User: A glutamate just ahead of four hydrophobic residues marks this site on an Ig-like C2-type domain of human neural cell adhesion molecule L1-like protein.

The target sequence is: PKLLLPPTESGSESSITILKGEILLLECFAEGLPTPQVDWNKIGGDLPKGRETKENYGKTLKIENVSYQDKGNYRCTASNFLGTATHDFHVIVE

The starting nanobody is: QVQLQESGGGLVQPGGSLRLSCAASGRTSDIYLASWFRQAPGKEREFVAVAKWSDGRAFYADSVQGRFTVSRDDAKNTVYLQMNSLKPEDTAVYYCAIQMLRPDAPYKRYWGQGTQVTVSA

Structure prediction before any mutation:
């Protein structure tokens, strides 16, 4: 699979600064045949229960009412039987 | 560089409406998200709403859900905040913010100067 948004090579990373209380929107758009599945995980932890939602067929991770506990690295993984592509989001909460 | 100019603030009675505008100028080809924040006296700046530039889909803070609508006009590089059913607690300076999409760099955020909204009988 190939990532279209963010438009970077597999294994790349973005840094995002966000304010406490904001809605965090991370997007991961991929192309490929078969159409890739997109999954999200937080490196070294769990996605915030009760505040996270996946939208747009899994391509958008939404985290409401961001707190300082939400800082850290989030990874999207686009995969099909032919391979995987990933992108990491380094989230800083202020 | 991107420069943001808000307009449309003012004094309005409770229950009234205002429409804020935020015009972006400069290098605007990479806009990813457009957002509104507000800051009341003695409080920290708080999130109000965000829209994805690509498709206009929007998300709102609970306190304004159903009363405020964010939109954008790609041709004019302008984001709007329609505020209906205004309450005294909506009184604040409202700021727009634009986040740029960059392939291998931090998401760059630009801020406007703010526009005052006062809701008072």
């Amino acid at each position: 699979p190939k990532l279209l948004l963010p438009p970077t090579e597999s294994g790349s990373e973005s840094s995002i600064t966000i304010l406490k209380g904001e809605i965090l929107l991370l997007e991961c758009f991929a192309e490929g045949l078969p159409t890739p599945q997109v999954d999200w995980n937080k490196i070294g932890g769990d996605l915030p229960k009760g505040r996270e939602t996946k939208e747009n067929y899994g391509k958008t991770l939404k985290i409401e009412n961001v707190s300082y506990q939400d800082k850290g690295n989030y990874r999207c993984t686009a995969s099909n039987f032919l391979g995987t592509a990933t992108h990491d989001f380094h989230v800083i909460v202020e | 560089q991107v420069q943001l100019q808000e307009s449309g603030g003012g004094l309005v009675q409770p229950g009234g409406s205002l429409r804020l505008s935020c015009a972006a100028s400069g290098r605007t080809s990479d806009i990813y998200l457009a957002s509104w924040f507000r800051q009341a006296p003695g409080k920290e700046r708080e999130f109000v709403a965000v829209a994805k530039w690509s498709d206009g889909r929007a998300f709102y803070a609970d306190s304004v859900q159903g009363r405020f609508t964010v939109s954008r006009d790609d041709a004019k590089n302008t984001v709007y905040l329609q505020m209906n059913s205004l309450k005294p607690e909506d009184t604040a300076v409202y700021y727009c913010a634009i986040q740029m999409l960059r392939p291998d760099a931090p998401y760059k955020r630009y801020w406007g100067q703010g526009t005052q909204v006062t809701v008072s009988a």

How should I read the swaps?

Model: Each swap alters the incumbent, the best nanobody so far, and numbering runs sequentially along each chain rather than by an antibody scheme. All structures and binding outcomes here come from computation, and none is measured. The starting design has no reliably modelled position on the target.

User: What do K52→A, R57→I and F59→N in CDR2 do together with R109→P in CDR3?

Model: The old residues have no assignable contacts. The step is predicted to weaken binding and is dropped. The variant's placement is also uncertain, so contacts cannot explain why.

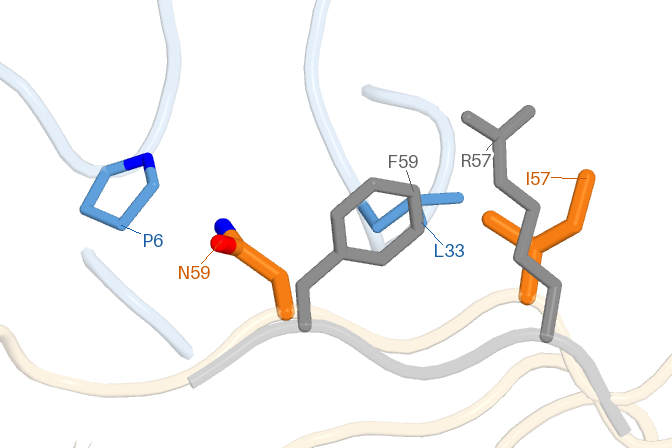
F59→N and R57→I near target P6 and L33, with the old binder overlaid on the new pose, old side chains gray, new ones orange and target residues blue. Throughout, dashed lines are the polar contacts of just the one model drawn; the text follows the consensus of the predictions, so the two can differ.

User: And A105→G in CDR3?

Model: The alanine has no known partner. The result is a predicted loss, again without a dependable structure to interpret, and the starting design stays.

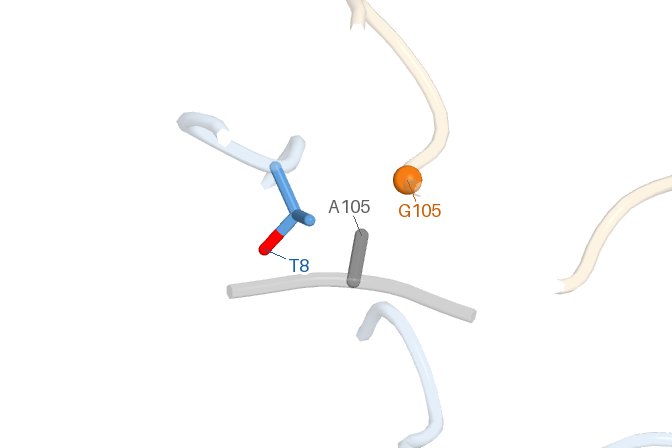
A105→G near target T8, with the old binder overlaid on the new pose.

User: What about Q99→R, also in CDR3?

Model: The glutamine's contacts are likewise unknown. This swap is predicted to strengthen binding greatly and gives a new incumbent. R99 lies against target I16, hydrogen-bonds to the backbone of T17 and forms a salt bridge with E22. Arginine's long stem and charged tip probably suit this mix of greasy and acidic neighbours.

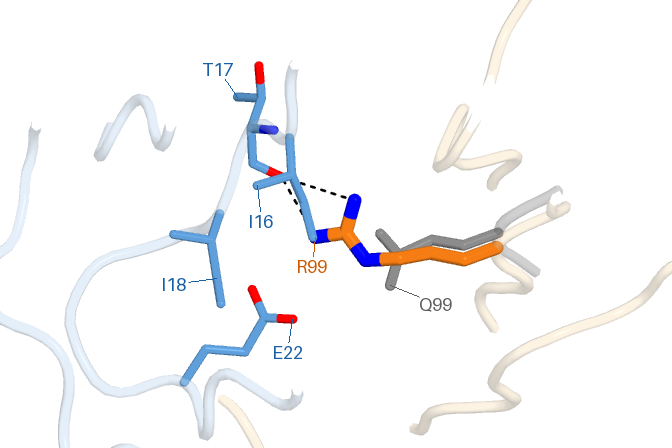
Q99→R beside target I16, T17, I18 and E22.

User: How do K52→L, R102→D, P103→Y and Y107→P fare together?

Model: Beforehand, K52 pairs with target E27, R102 has no lasting partner, P103 touches target P7, and Y107 rests on target P6, S14, I16 and F89. The modelled interface deteriorates sharply, and the nanobody loses its defined placement. Removing the tyrosine's broad contact is a plausible cause, though the four swaps cannot be separated.

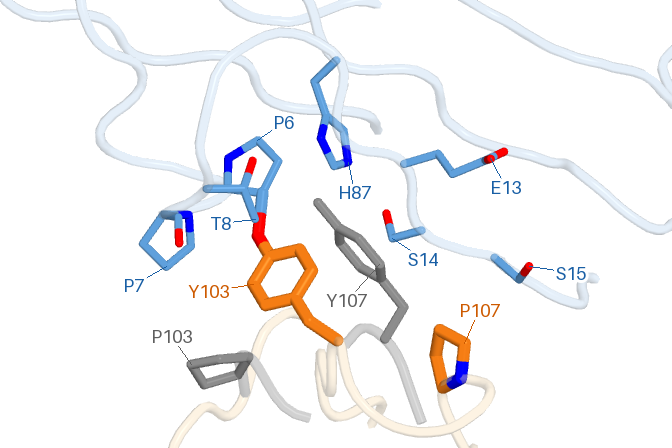
Y107→P and P103→Y near target P6, P7, T8, S14 and S15.

User: What happens with R109→K?

Model: R109 forms a salt bridge with target E22. The lysine variant is predicted to bind far more weakly and has no trustworthy pose. Positive charge alone seems insufficient here; arginine's reach and forked hydrogen-bonding tip may be what counts.

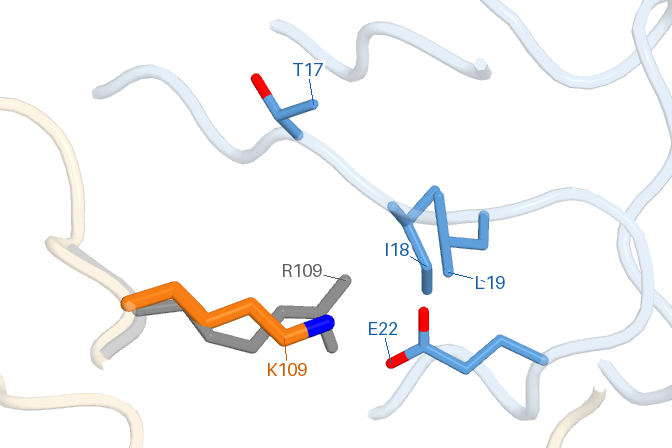
R109→K overlaid on the earlier pose, near target T17, I18, L19 and E22.

User: Suppose L33→Q in CDR1 comes with L101→F, A105→G and P106→L?

Model: Binder L33 touches target L25, L101 touches target L5 and P7, and P106 meets target S14, while A105 has no regular contact. This step is a predicted gain, and all four swaps carry forward. Q33 hydrogen-bonds to the backbone of target L25, and F101 covers target P7 and T8. G105 pairs backbone to backbone with target S15, against which L106 also leans. The backbone bonds may outweigh the loss of the salt bridges from K52 and R99, but no single swap can take credit.

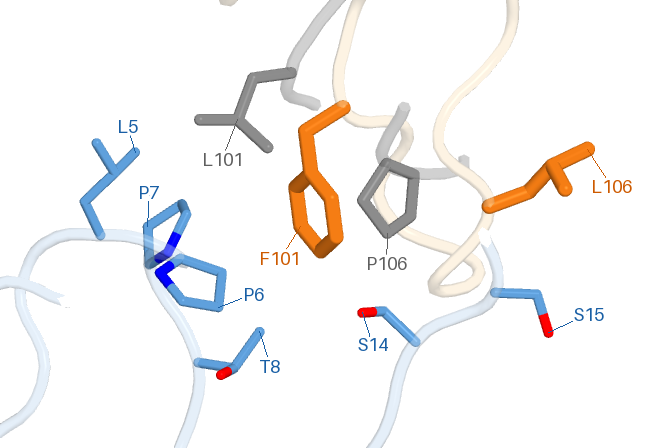
L101→F and P106→L near target L5, P7, T8, S14 and S15.

User: What if R99→Q and G105→A restore two starting residues?

Model: R99 holds target I16 and the T17 backbone, and G105 bonds to target S15. The pair is predicted to weaken binding greatly. Yet the replacements keep those contacts, and A105 adds target S10 and S14. Elsewhere, Q33 loses its bond to target L25 amid other shifts, but the contacts do not readily explain so large a drop.

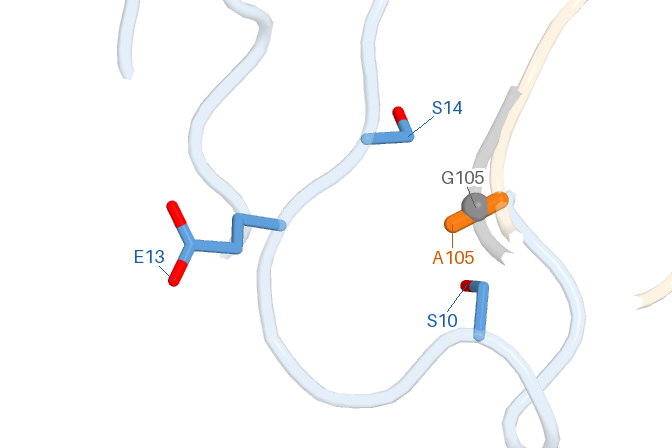
G105→A beside target S10, E13 and S14.

User: And K52→L by itself?

Model: K52 now lies against target E27 and hydrogen-bonds to T60. Predicted binding is essentially unchanged, so the incumbent stays. Leucine touches target L25 and E27, while binder R57 takes over the bond to T60, which may compensate.

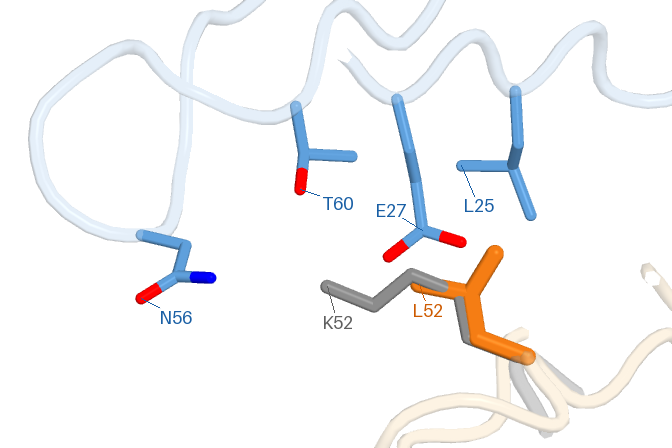
K52→L among target L25, E27, N56 and T60.

User: What does F101→L do?

Model: F101 sits on target P7 and T8. The modelled interface holds about level, and phenylalanine is retained. Leucine contacts target L5 instead, suggesting that either hydrophobic side chain can find a partner along this stretch.

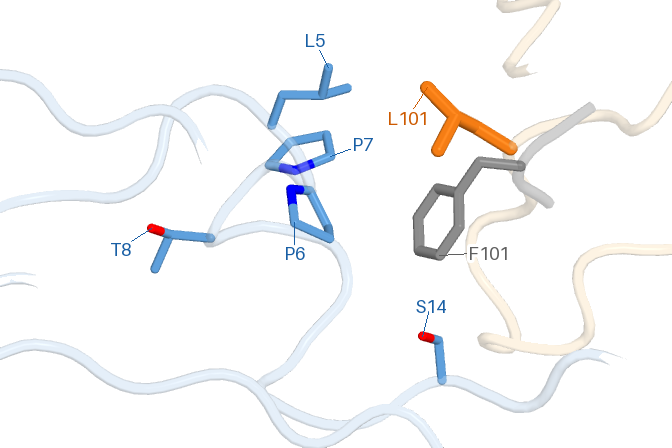
F101→L near target L5, P6, P7 and T8.

User: How about K52→R?

Model: The lysine's partners are again target E27 and T60. The variant is predicted to bind more weakly. Arginine keeps both and adds a salt bridge with E27, but binder S54 loses target E27 and F29, and L106 loses target S15. Since uncharged leucine is tolerated, charge seems dispensable here, and the larger arginine may displace its neighbours.

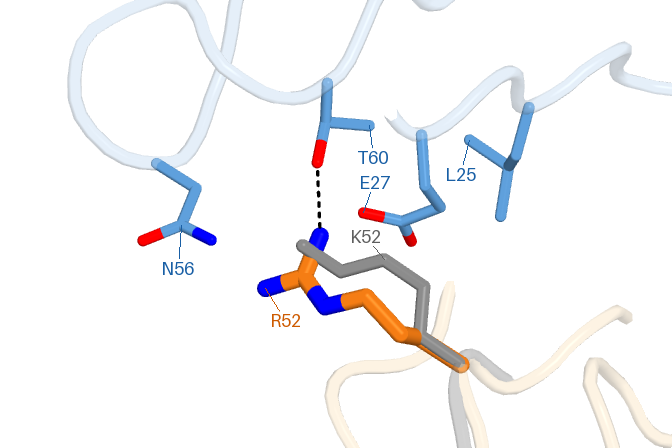
K52→R among target L25, E27, N56 and T60.

User: What comes of F59→E?

Model: F59 lies across target L25, E55 and K62. The modelled interface deteriorates. Glutamate gains a salt bridge with target K62 but sits near the acidic E55 and E64, and binder R57 loses its pairing with E55. Repulsion and the missing ring probably cost more than the new bridge returns.

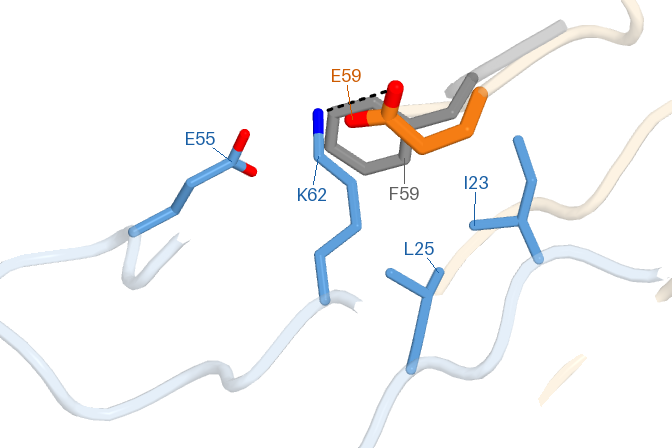
F59→E beside target I23, L25, E55 and K62.

User: And R99→I?

Model: R99 contacts target I16 and the T17 backbone. There is no appreciable predicted change, so arginine stays. Isoleucine keeps the I16 contact without the hydrogen bond, and binder Y32 also reaches I16. Hydrophobic contact may therefore serve this position about as well as arginine's polar bonding.

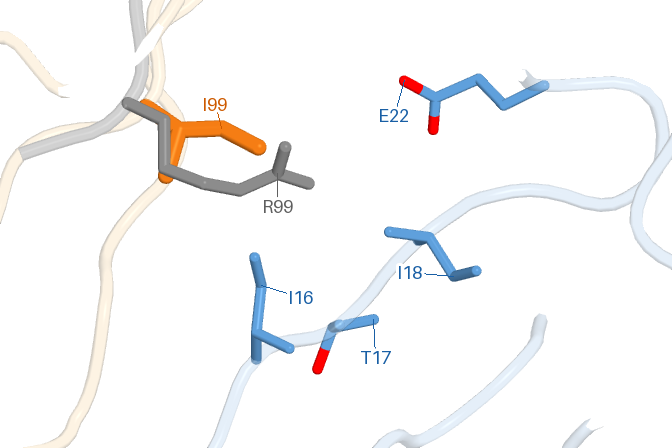
R99→I beside target I16, T17, I18 and E22.

User: What about R102→L with G105→L?

Model: R102 has no persistent contact, and G105 offers only its backbone bond to target S15. The variant is predicted to bind more tightly and becomes the incumbent. L105 keeps that bond and adds packing against target E13 and S14, while L102 still lacks a stable partner. The added packing is a likely reason, although removing the charge at 102 could also contribute.

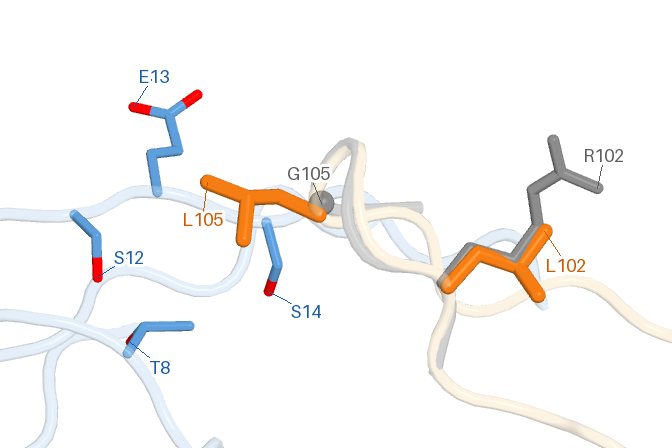
G105→L and R102→L near target T8, S12, E13 and S14.

User: What does Y107→P do alone?

Model: Y107 covers target S14, I16 and F89 and shares a backbone hydrogen bond with S15. The swap is a predicted loss. Proline still touches S14 and I16 but gives up F89 and the bond, and binder L105 loses its contacts too. Proline has no backbone NH and restricts the chain, so it probably disrupts CDR3's pairing with this strand.

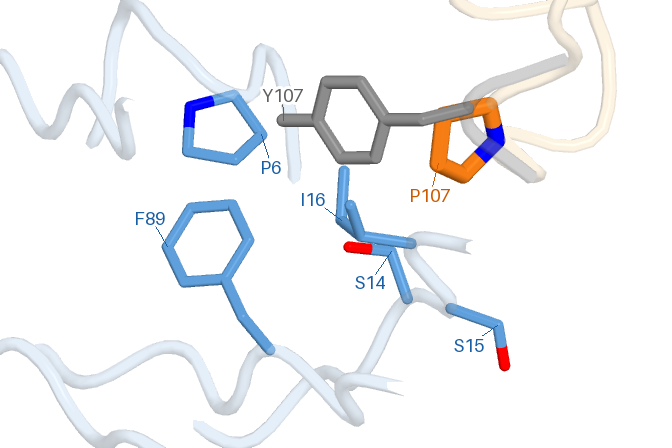
Y107→P near target P6, S14, S15, I16 and F89.

User: How does a step combining Y32→H, R99→S, L106→Y and R109→V fare?

Model: Y32 touches target L5 and E27 and bonds to the E27 backbone, while L106 meets target S15. R99 holds target I16 and T17 and, in this incumbent, joins R109 in pairing with target E22. The predicted loss is large, with no credible pose left. Removing both arginines from E22 may be responsible, but their effect is not isolated.

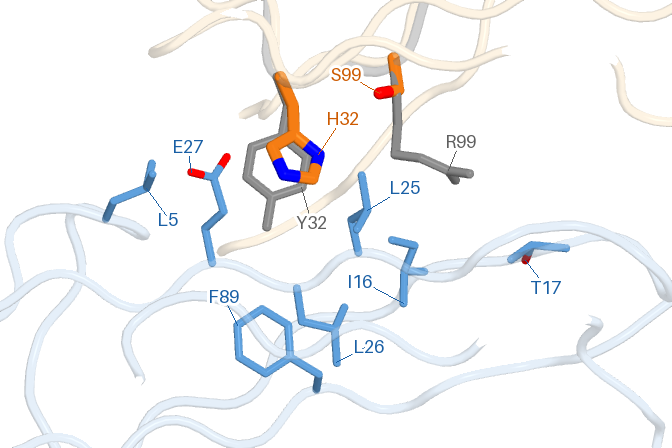
Y32→H and R99→S overlaid on the earlier pose, near target L5, I16, T17, L25 and E27.

User: And V50→F, S54→T, L105→M and Y107→N?

Model: V50 nestles against target I23 and L25, and S54 engages target E27 and F29. L105 and Y107 line the target strand from E13 to I16, with the tyrosine reaching F89. Together the swaps are predicted to weaken binding severely, and new contacts cannot be assigned. Crowding at 50 and loss of the ring at 107 are both possible causes.

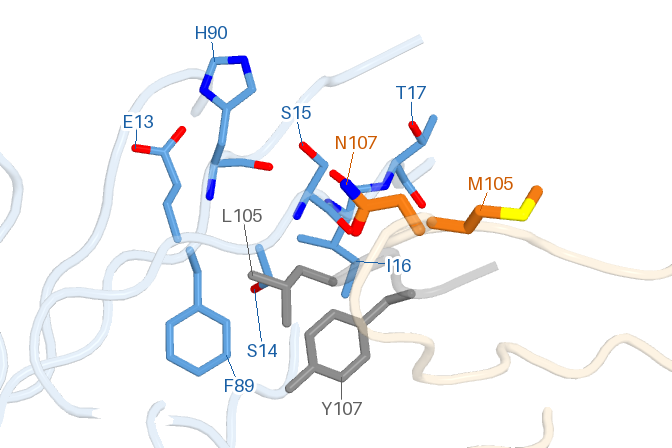
Y107→N and L105→M overlaid on the earlier pose, near target E13, S14, S15, I16 and F89.

User: What about F59→K, R99→M, Y107→S and R109→A?

Model: F59 covers target L25, E55 and K62, both arginines pair with target E22, and R99 and Y107 flank target I16. The variant is predicted to bind far more weakly, and its placement becomes uncertain. Other swaps at 59, 107 and 109 each bring predicted losses alone, so several changes may contribute.

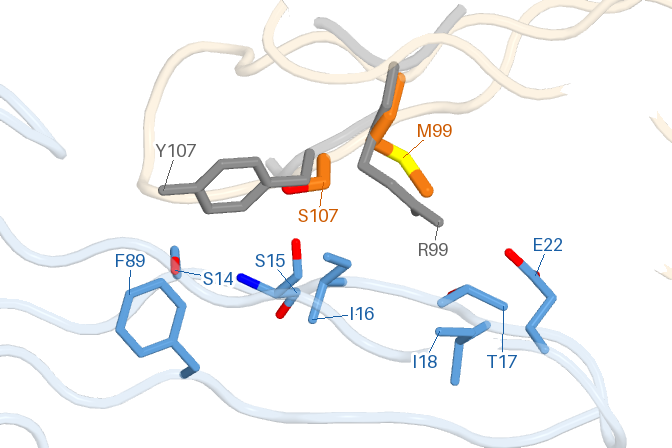
Y107→S and R99→M overlaid on the earlier pose, near target S14, I16, T17, E22 and F89.

User: Which design comes out best?

Model: It carries L33→Q, Q99→R, L101→F, R102→L, A105→L (by way of glycine) and P106→L. Its interface is confidently modelled, and it is predicted to bind far more tightly than the start.

Its sequence is: QVQLQESGGGLVQPGGSLRLSCAASGRTSDIYQASWFRQAPGKEREFVAVAKWSDGRAFYADSVQGRFTVSRDDAKNTVYLQMNSLKPEDTAVYYCAIRMFLPDLLYKRYWGQGTQVTVSA

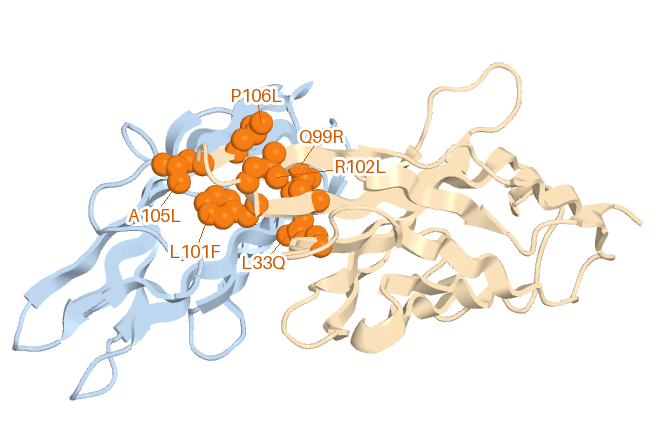
The whole final complex, with the target pale blue, the binder pale orange and side chains that differ from the start as orange spheres.

User: So what does this target want from a binder?

Model: The predictions favor a CDR3 that runs along the target strand from E13 to T17, with binder L105 and Y107 making backbone bonds to S15 and the tyrosine ring covering I16 and F89. They favor arginine at binder position 109, facing target E22. Position 99 does well with arginine, though isoleucine is comparable where tested, and 101 accepts phenylalanine or leucine.

Alongside, the favored design has binder Y32 and Q33 bonding to the backbone of target E27 and L25, a compact V50 on target I23 and L25, and an aromatic F59 over target L25, E55 and K62. Position 52 takes lysine or leucine. Framework F37, F47 and W111 cover the patch of target L19, E22 and I23, although no swap tests them.

The predictions argue against lysine at 109, proline at 107, glutamate at 59, arginine at 52 and glutamine at 99. They also caution against gaining a salt bridge at the expense of the surrounding contacts.